# Fitting a minibinder to UPF0102 protein HXK82_05035

The starting design is a 67-residue minibinder that rests two helices, a strand and nearby loops against its target, UPF0102 protein HXK82_05035 from a Lachnospiraceae bacterium.

Target sequence: MLNKRTVGTNGEERALSFLQDHNVRILDQNYRNRCGEIDLILKDQSYLVFLEVKYRKNSCLGAPQEAVTLRKQKTICLVADIYLLSHHVHPDTPIRFDVLALWASASGAYRFEWIKNAFPYRR

Starting design: MSAKEIFEKIESLLEEYYGIGGPDHLKFEQDGEDVYMFIEGMVVAKSYDELKEFLELVKRFVAKLEQ

Structure prediction before any mutation:
């Protein structure tokens, strides 16, 4: 059984449902190129947001602790750069890199923490 | 500037400032007066004029990096 694959898919579906309740516009899901991937790309008011979903099983009872590693941050920023160039995004568009952490509580209910501006634009 | 020269300028800027270069990432095609440029398989310019505009857009992105 591919528990990691199942958790990843389920986590992204739950993240999408959560975000849709928060008045955002989903622009792309699982955006990939040769440099890497970004879980979600969305518009939150004026911000173009590149969002990473983090699903945690063990720490989900206490806190969503695992930050996106520096290497992953650089990868996300590189993939974001390709998105910006490929879609002719206006250079003055405010950009944000977010993390949506989620975990299951002991009762099985999912909890969410949306960390806006989770990391800076890595150049 | 020829279309090819414009593409080479774009390629130089993208490689230097973004690390994006080479045929795996960037493609340039010209068929007579028809000019195309692609990044990761996505068309970013479909004419000589659009290629010039794209060069100027790339320069604006680069300028923001230098801030």
């Amino acid at each position: 059984m591919l528990n990691k694959r199942t958790v990843g898919t389920n986590g992204e579906e739950r993240a999408l449902s959560f975000l849709q309740d928060h008045n955002v516009r989903i622009l792309d899901q699982n955006y990939r190129n040769r440099c890497g991937e970004i879980d979600l790309i969305l518009k939150d008011q004026s911000y173009l947001v590149f969002l990473e979903v983090k699903y945690r099983k063990n720490s989900c009872l206490g806190a969503p602790q695992e930050a996106v590693t520096l290497r992953k941050q650089k990868t996300i920023c590189l993939v974001a750069d390709i998105y910006l160039l490929s879609h002719h995004v206006h250079p003055d568009t405010p950009i944000r890199f977010d993390v949506l952490a989620l975990w299951a509580s002991a009762s099985g209910a999912y909890r969410f923490e949306w960390i806006k501006n989770a990391f800076p634009y890595r150049r | 500037m020829s279309a090819k020269e414009i593409f080479e300028k774009i390629e130089s800027l993208l490689e230097e400032y973004y690390g994006i270069g080479g045929p795996d990432h960037l493609k340039f095609e010209q068929d007579g007066e028809d000019v195309y440029m692609f990044i990761e398989g996505m068309v970013v310019a479909k004419s000589y004029d659009e290629l010039k505009e794209f060069l100027e857009l790339v320069k604006r992105f680069v300028a923001k990096l230098e801030q």

Binder L14, Y18, I20, M42 and F61 line a target helix along D81 to H87. The target loop that follows, H88 to D92, meets binder V44, F54, L57, R60, F61 and K64. Binder D24, H25 and E40 gather around target R34, while binder L65 touches target R123.

All structures here are computer models, and all binding effects are predicted from them rather than measured. Each mutant changes binder residues in the baseline, the best design so far.

## Mutant 1

Problem: Describe how the V43S+V44S+K64W mutant binds the target compared with the baseline.

Solution: It is predicted to bind far more weakly, and is dropped. Binder V44 lay against target S86 and H88, K64 formed a salt bridge with target D92, and V43 had no steady partner. The mutant has no reliable placement. Two serines may destabilize a strand that valines suit, but no single change can be blamed.

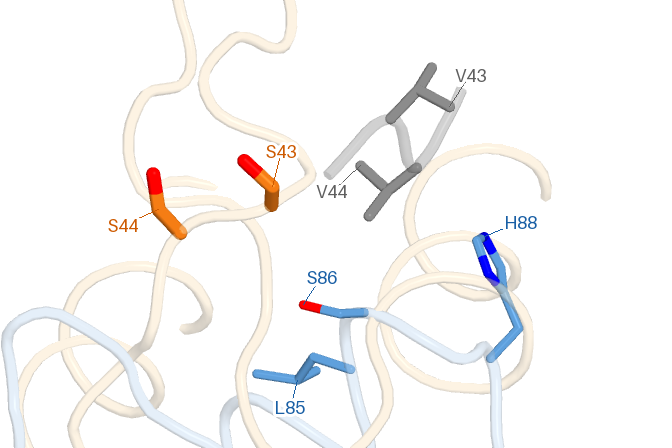
V43S+V44S overlaid on the earlier pose near target L85, S86 and H88, with old side chains gray, new ones orange and target residues blue. Only one of the repeated predictions is pictured each time, with dashes for its possible hydrogen bonds; the description keeps to bonds found in a majority of the models.

## Mutant 2

Problem: Would F54Y tighten or loosen the grip on the target?

Solution: Tighten it, according to the prediction. In the binder's second helix, tyrosine keeps phenylalanine's contact with target H88 and adds a hydrogen bond to the backbone of target L85. The hydroxyl probably explains the gain, supplying a polar anchor without sacrificing the ring. F54Y joins the baseline.

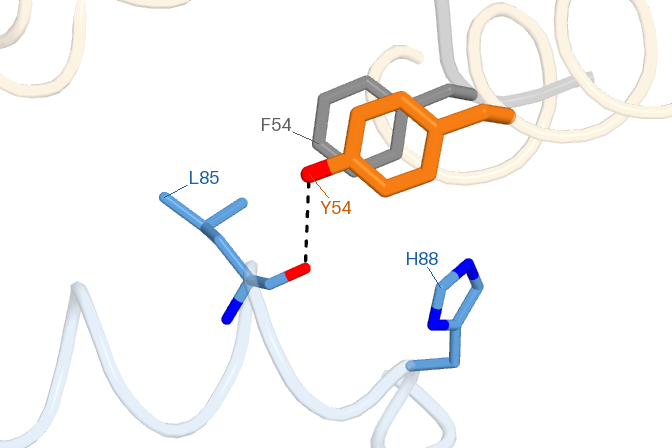
F54Y beside target L85 and H88.

## Mutant 3

Problem: Does E40D+V44F+L65Q help or hurt?

Solution: It hurts predicted binding badly. Binder E40 touched target N33, R34 and I82, V44 met target S86 and H88, and L65 met target R123. No convincing arrangement emerges afterward. Phenylalanine may be too bulky for the strand position, though the other changes could contribute.

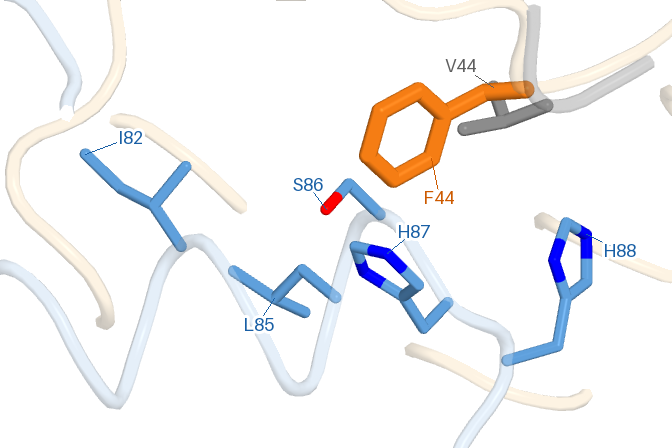
V44F overlaid on the earlier pose near target S86, H87 and H88.

## Mutant 4

Problem: Which direction does binding move with L57V+R60M+F61Y?

Solution: Downward, as computed. In the second helix, the shorter V57 loses target H88 and P91. Binder M60 keeps target P91 but gives up arginine's hydrogen bond to H90 and salt bridge to D92. Binder Y61 gains hydrogen bonds to the target backbone at L84 and V89, apparently too little to compensate.

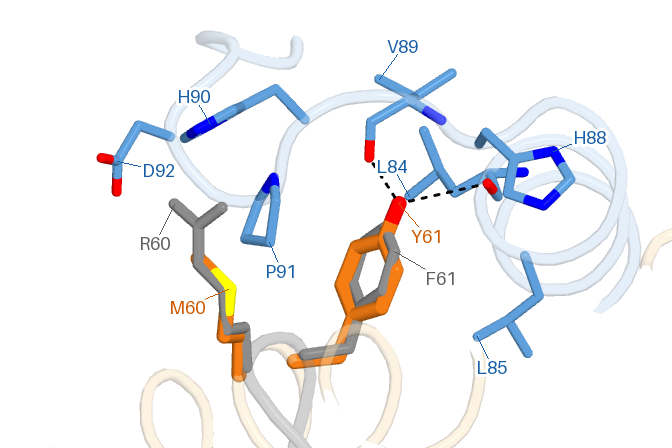
R60M+F61Y near target L84, V89, H90, P91 and D92.

## Mutant 5

Problem: Describe how the D24W+H25Y+F61I mutant compares with the baseline.

Solution: It is expected to bind more weakly. Binder W24 trades a salt bridge with target R34 for contact with target D81, I82 and L85, while its loop neighbor Y25 only grazes R34. Binder I61 keeps target L85 but loses L84 and P91. The missing charge or the missing ring could plausibly be responsible.

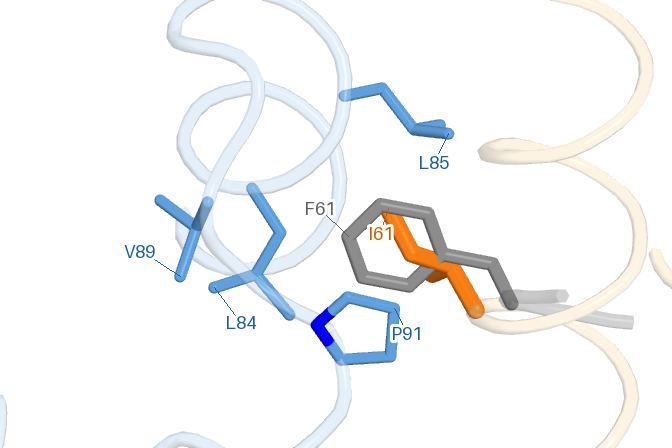
F61I near target L84, L85 and P91.

## Mutant 6

Problem: Would Y18D+E40K+L57S tighten or loosen the grip?

Solution: Likely neither: predicted binding is similar, and the baseline stays. The binder sits differently, however. Its D18 leaves target D81 and L85 to pair with R122, its K40 leaves the target R34 area to pair with D81, and its S57 moves from target H88 and P91 to N117. These new partners say little about what the original pose tolerates.

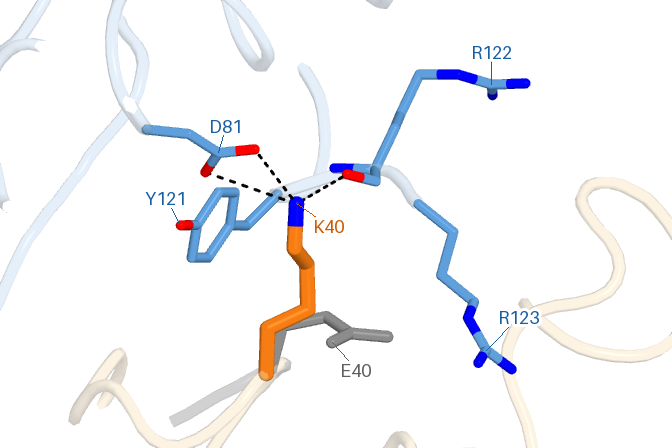
E40K near target D81, Y121 and R122, with the old binder laid onto the new pose.

## Mutant 7

Problem: Does H25Y help or hurt?

Solution: Neither, by prediction, so it is not kept. The larger ring in this binder loop retains target R34 and also reaches C35 and I82. The contacts do not explain why the extra coverage brings no gain.

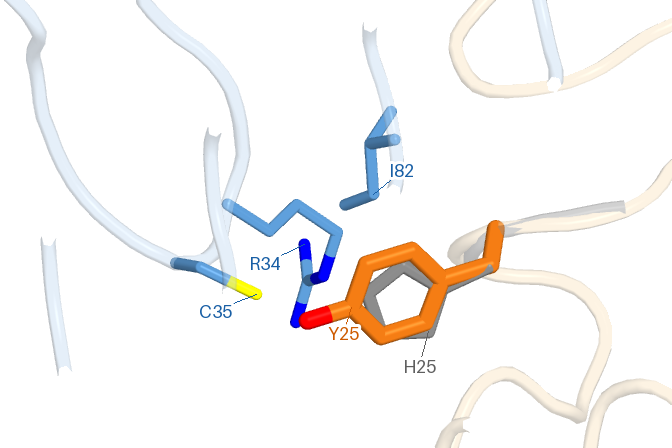
H25Y beside target R34, C35 and I82.

## Mutant 8

Problem: Which direction does binding move with H25Y+F61K+L65E?

Solution: Sharply downward in the prediction, with no dependable pose. H25Y was neutral alone, which points toward the two helix changes. Binder F61 covered nonpolar target L84, L85 and P91, and L65 leaned on target R123. Charged replacements may disrupt that packing, though their effects cannot be separated.

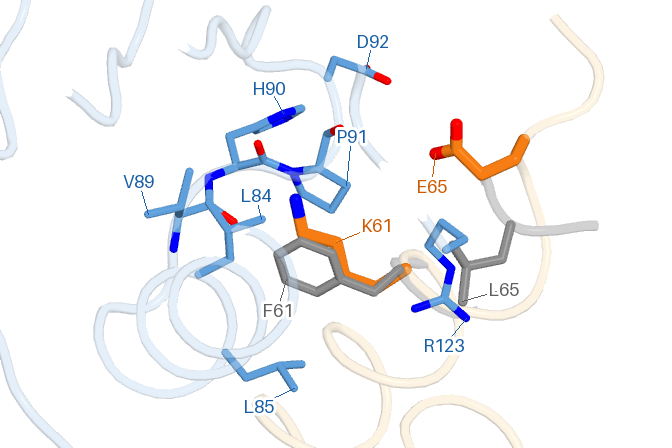
F61K+L65E overlaid on the earlier pose near target L84, L85, P91 and R123.

## Mutant 9

Problem: Describe how the I39L+V44H+K64L mutant binds compared with the baseline.

Solution: Its modelled binding is far weaker, and its placement is uncertain. Binder I39, on the second strand, touched target L85, V44 met target S86 and H88, and K64 paired with target D92. Losing valine's compact, branched shape again accompanies a large drop, but again alongside other changes.

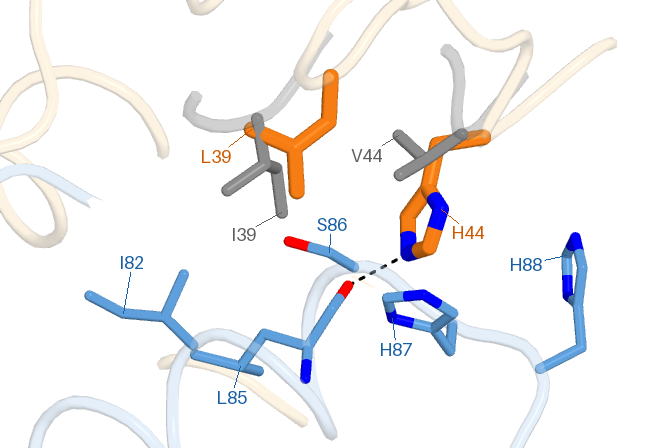
I39L+V44H near target L85, S86 and H88.

## Mutant 10

Problem: Would E40Y tighten or loosen the grip?

Solution: Loosen it, the model suggests. Tyrosine in this binder loop hydrogen-bonds to target R34 and still touches I82, but loses N33. Binder I20 and D24 also lose their packing against target I82 and R34, respectively. A bulky, neutral ring probably suits this positively charged spot less well than an acid does.

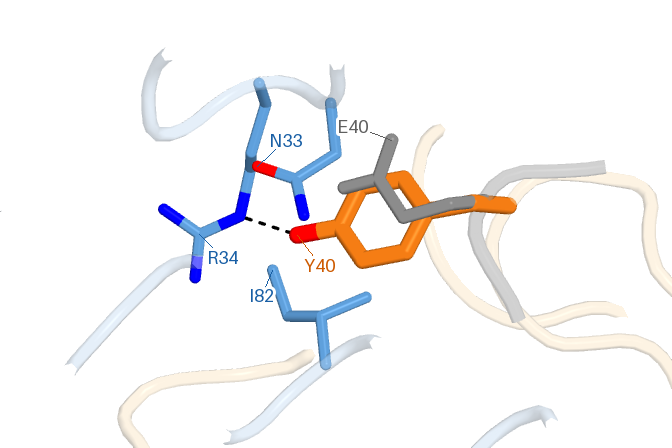
E40Y beside target N33, R34 and I82.

## Mutant 11

Problem: Does E40D help or hurt?

Solution: Neither, as modelled, and the baseline keeps glutamate. The shorter aspartate loses target N33 and I82 but holds a negative charge beside R34, which may be enough. This suggests that mutant 3 suffered from V44F, L65Q or the combination, rather than from E40D alone.

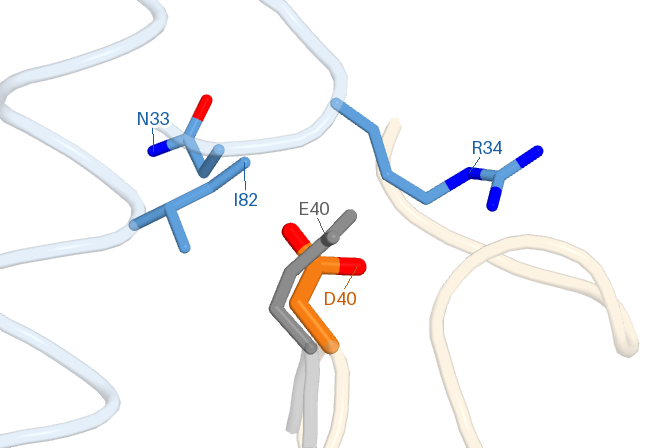
E40D beside target N33, R34 and I82.

## Mutant 12

Problem: Which direction does binding move with L14S?

Solution: Steeply downward, by prediction. Binder L14, in the first helix, rested against target L85, and with serine the binder finds no well-defined position. A small polar side chain probably cannot replace this leucine-to-leucine contact, and it may also weaken the binder's own fold.

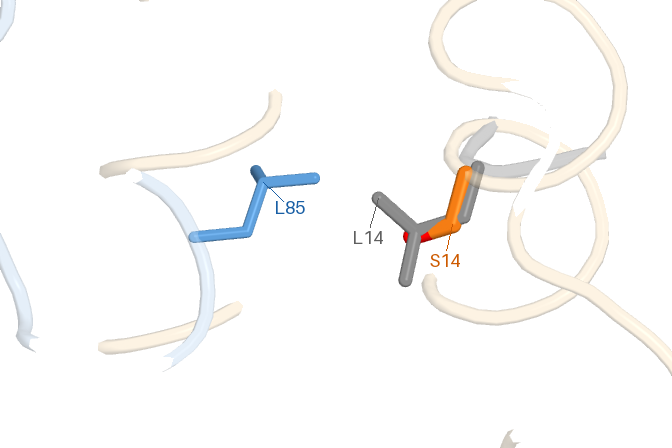
L14S overlaid on the earlier pose beside target L85.

## Mutant 13

Problem: Describe how the D24A+V44I+L57F mutant compares with the baseline.

Solution: It is predicted to bind about as the baseline does, and is not adopted. Binder F57 adds target L85 and V89 to its contacts. Meanwhile, A24 swaps the salt bridge with target R34 for contact with I82, and I44 keeps target S86 but loses H88. Gains and losses may cancel, and isoleucine's resemblance to valine may explain why the strand tolerates it.

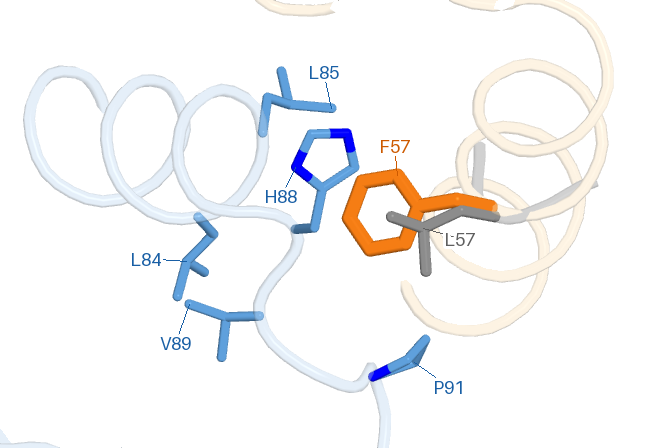
L57F near target L85, H88, V89 and P91.

## Mutant 14

Problem: Would D24N+H25F+R60Q tighten or loosen the grip?

Solution: Probably neither, since computed binding is about level. Binder N24 and Q60 still touch target R34 and P91, respectively, but both salt bridges disappear, along with the hydrogen bond to target H90. Binder F25 spreads across target R34, C35 and I82. Those bridges seem dispensable, at least in this combination.

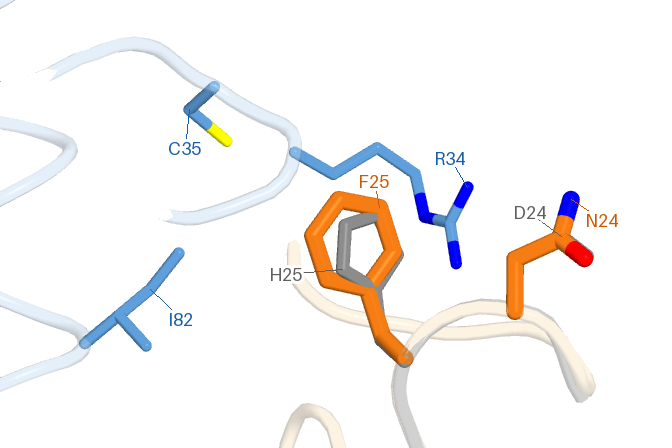
D24N+H25F near target R34, C35 and I82.

## Mutant 15

Problem: Does L65I help or hurt?

Solution: Neither is expected, and leucine stays. Near the end of the binder's second helix, both side chains lie against target R123. Their matching size and nonpolar character probably make them interchangeable here.

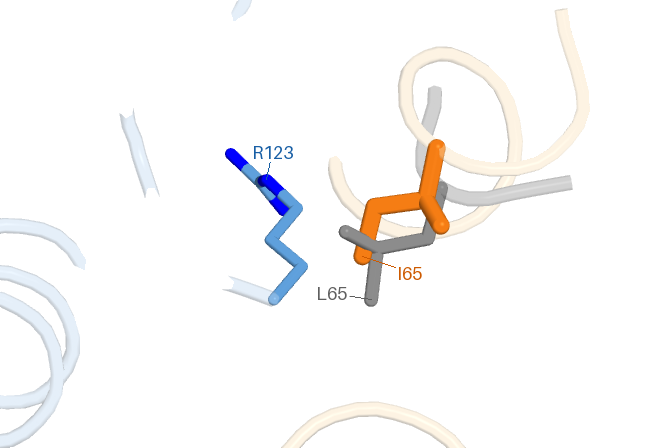
L65I beside target R123.

## Mutant 16

Problem: Which direction does binding move with E40N?

Solution: Far downward, as computed. Asparagine only brushes target N33, R34 and I82, and binder V44 loses its packing against target H88. Aspartate is nearly the same size and was tolerated, so negative charge likely matters in this pose. Tyrosine may have softened the same loss with its hydrogen bond, while the lysine mutant sat differently altogether.

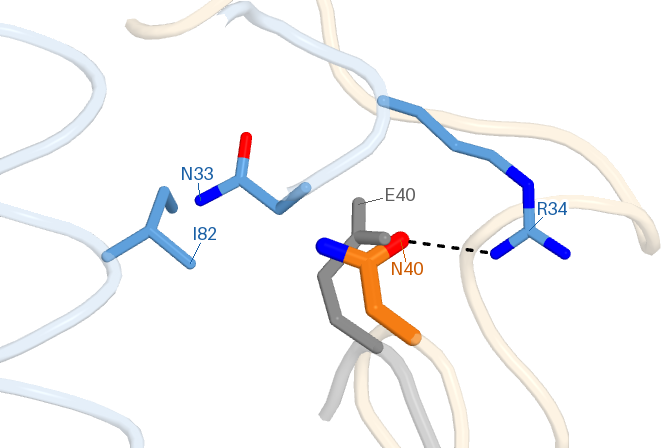
E40N beside target N33, R34 and I82.

## Mutant 17

Problem: Describe how the L14F+D24N+K64L mutant binds compared with the baseline.

Solution: Its predicted binding is weaker. Binder F14 still meets target L85, but N24 loses the salt bridge to target R34, and L64 keeps target P91 while losing D92. D24N was tolerated in mutant 14, so the missing lysine charge or the larger F14 is the likelier cause.

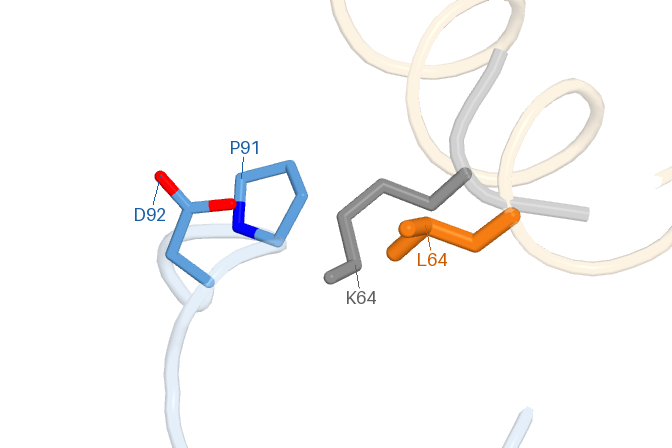
K64L beside target P91 and D92.

## Mutant 18

Problem: Would M42E+L57Y+F61R tighten or loosen the grip?

Solution: Tighten it greatly, according to the prediction. On the third strand, binder E42 replaces methionine's contact with target H87 with hydrogen bonds to target Y31 and S86. Binder Y57 leaves target P91, covers L85, H88 and V89, and hydrogen-bonds to the target backbone at L84 and V89. Binder R61 keeps target L84 and P91 and also bonds to the V89 backbone.

This network appears to outweigh the lost salt bridge between binder R60 and target D92, though no change can be credited alone. All three join F54Y in the baseline.

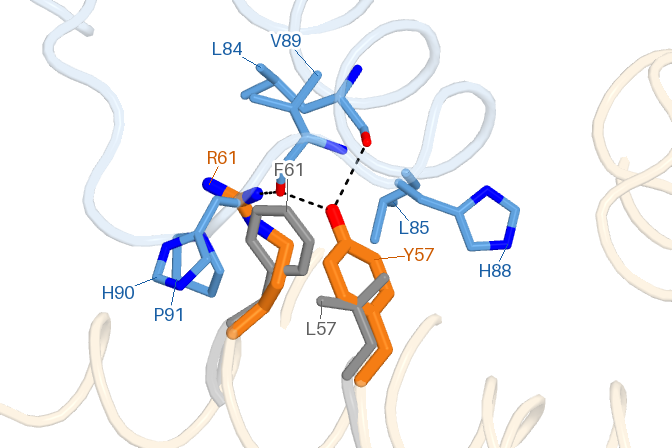
L57Y+F61R near target L84, L85, H88, V89 and P91.

## Mutant 19

Problem: Does D34N+E42M+Y54F help or hurt?

Solution: It hurts predicted binding severely, and the baseline stands. Binder position 34 has no steady target contact either way. Binder M42 returns to target S86 and H87 without the bonds to Y31 and S86, while F54 keeps target H88 but loses the bond to L85. Those missing hydrogen bonds are the likely cause, consistent with mutant 2, although D34N could act indirectly.

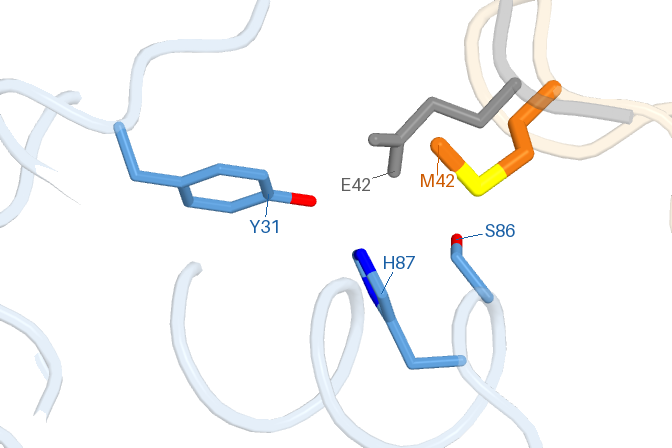
E42M beside target Y31, S86 and H87.

## What this target wants

The best design is mutant 18, which carries M42E+F54Y+L57Y+F61R. Its interface is modelled with confidence, and it is predicted to bind far better than the starting design.

Final design: MSAKEIFEKIESLLEEYYGIGGPDHLKFEQDGEDVYMFIEGEVVAKSYDELKEYLEYVKRRVAKLEQ

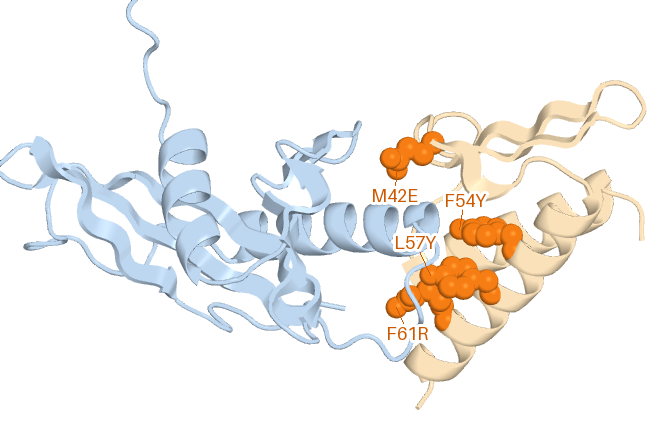
The final complex, with the target pale blue, the binder pale orange and side chains that differ from the start as orange spheres.

The predictions favor nonpolar packing around target L85, combined with hydrogen bonds to the backbone where that target helix ends. Binder L14 supplies packing, and tyrosines at 54 and 57 supply both, with only the benefit of Y54 shown in isolation. Binder E42 and R61 extend the network as part of a favorable combination with Y57.

They also favor an acid at binder position 40, facing target R34, and valine or perhaps isoleucine at 44, against target S86. Keeping binder K64 opposite target D92 seems prudent, while positions 25 and 65 accept similar side chains.

The clearest things to avoid are serine at binder position 14 and neutral asparagine or tyrosine at 40. Combined changes also argue, less firmly, against polar or aromatic residues at 44. Extra contact alone does not reliably improve predicted binding: the gains come where new hydrogen bonds accompany largely preserved packing.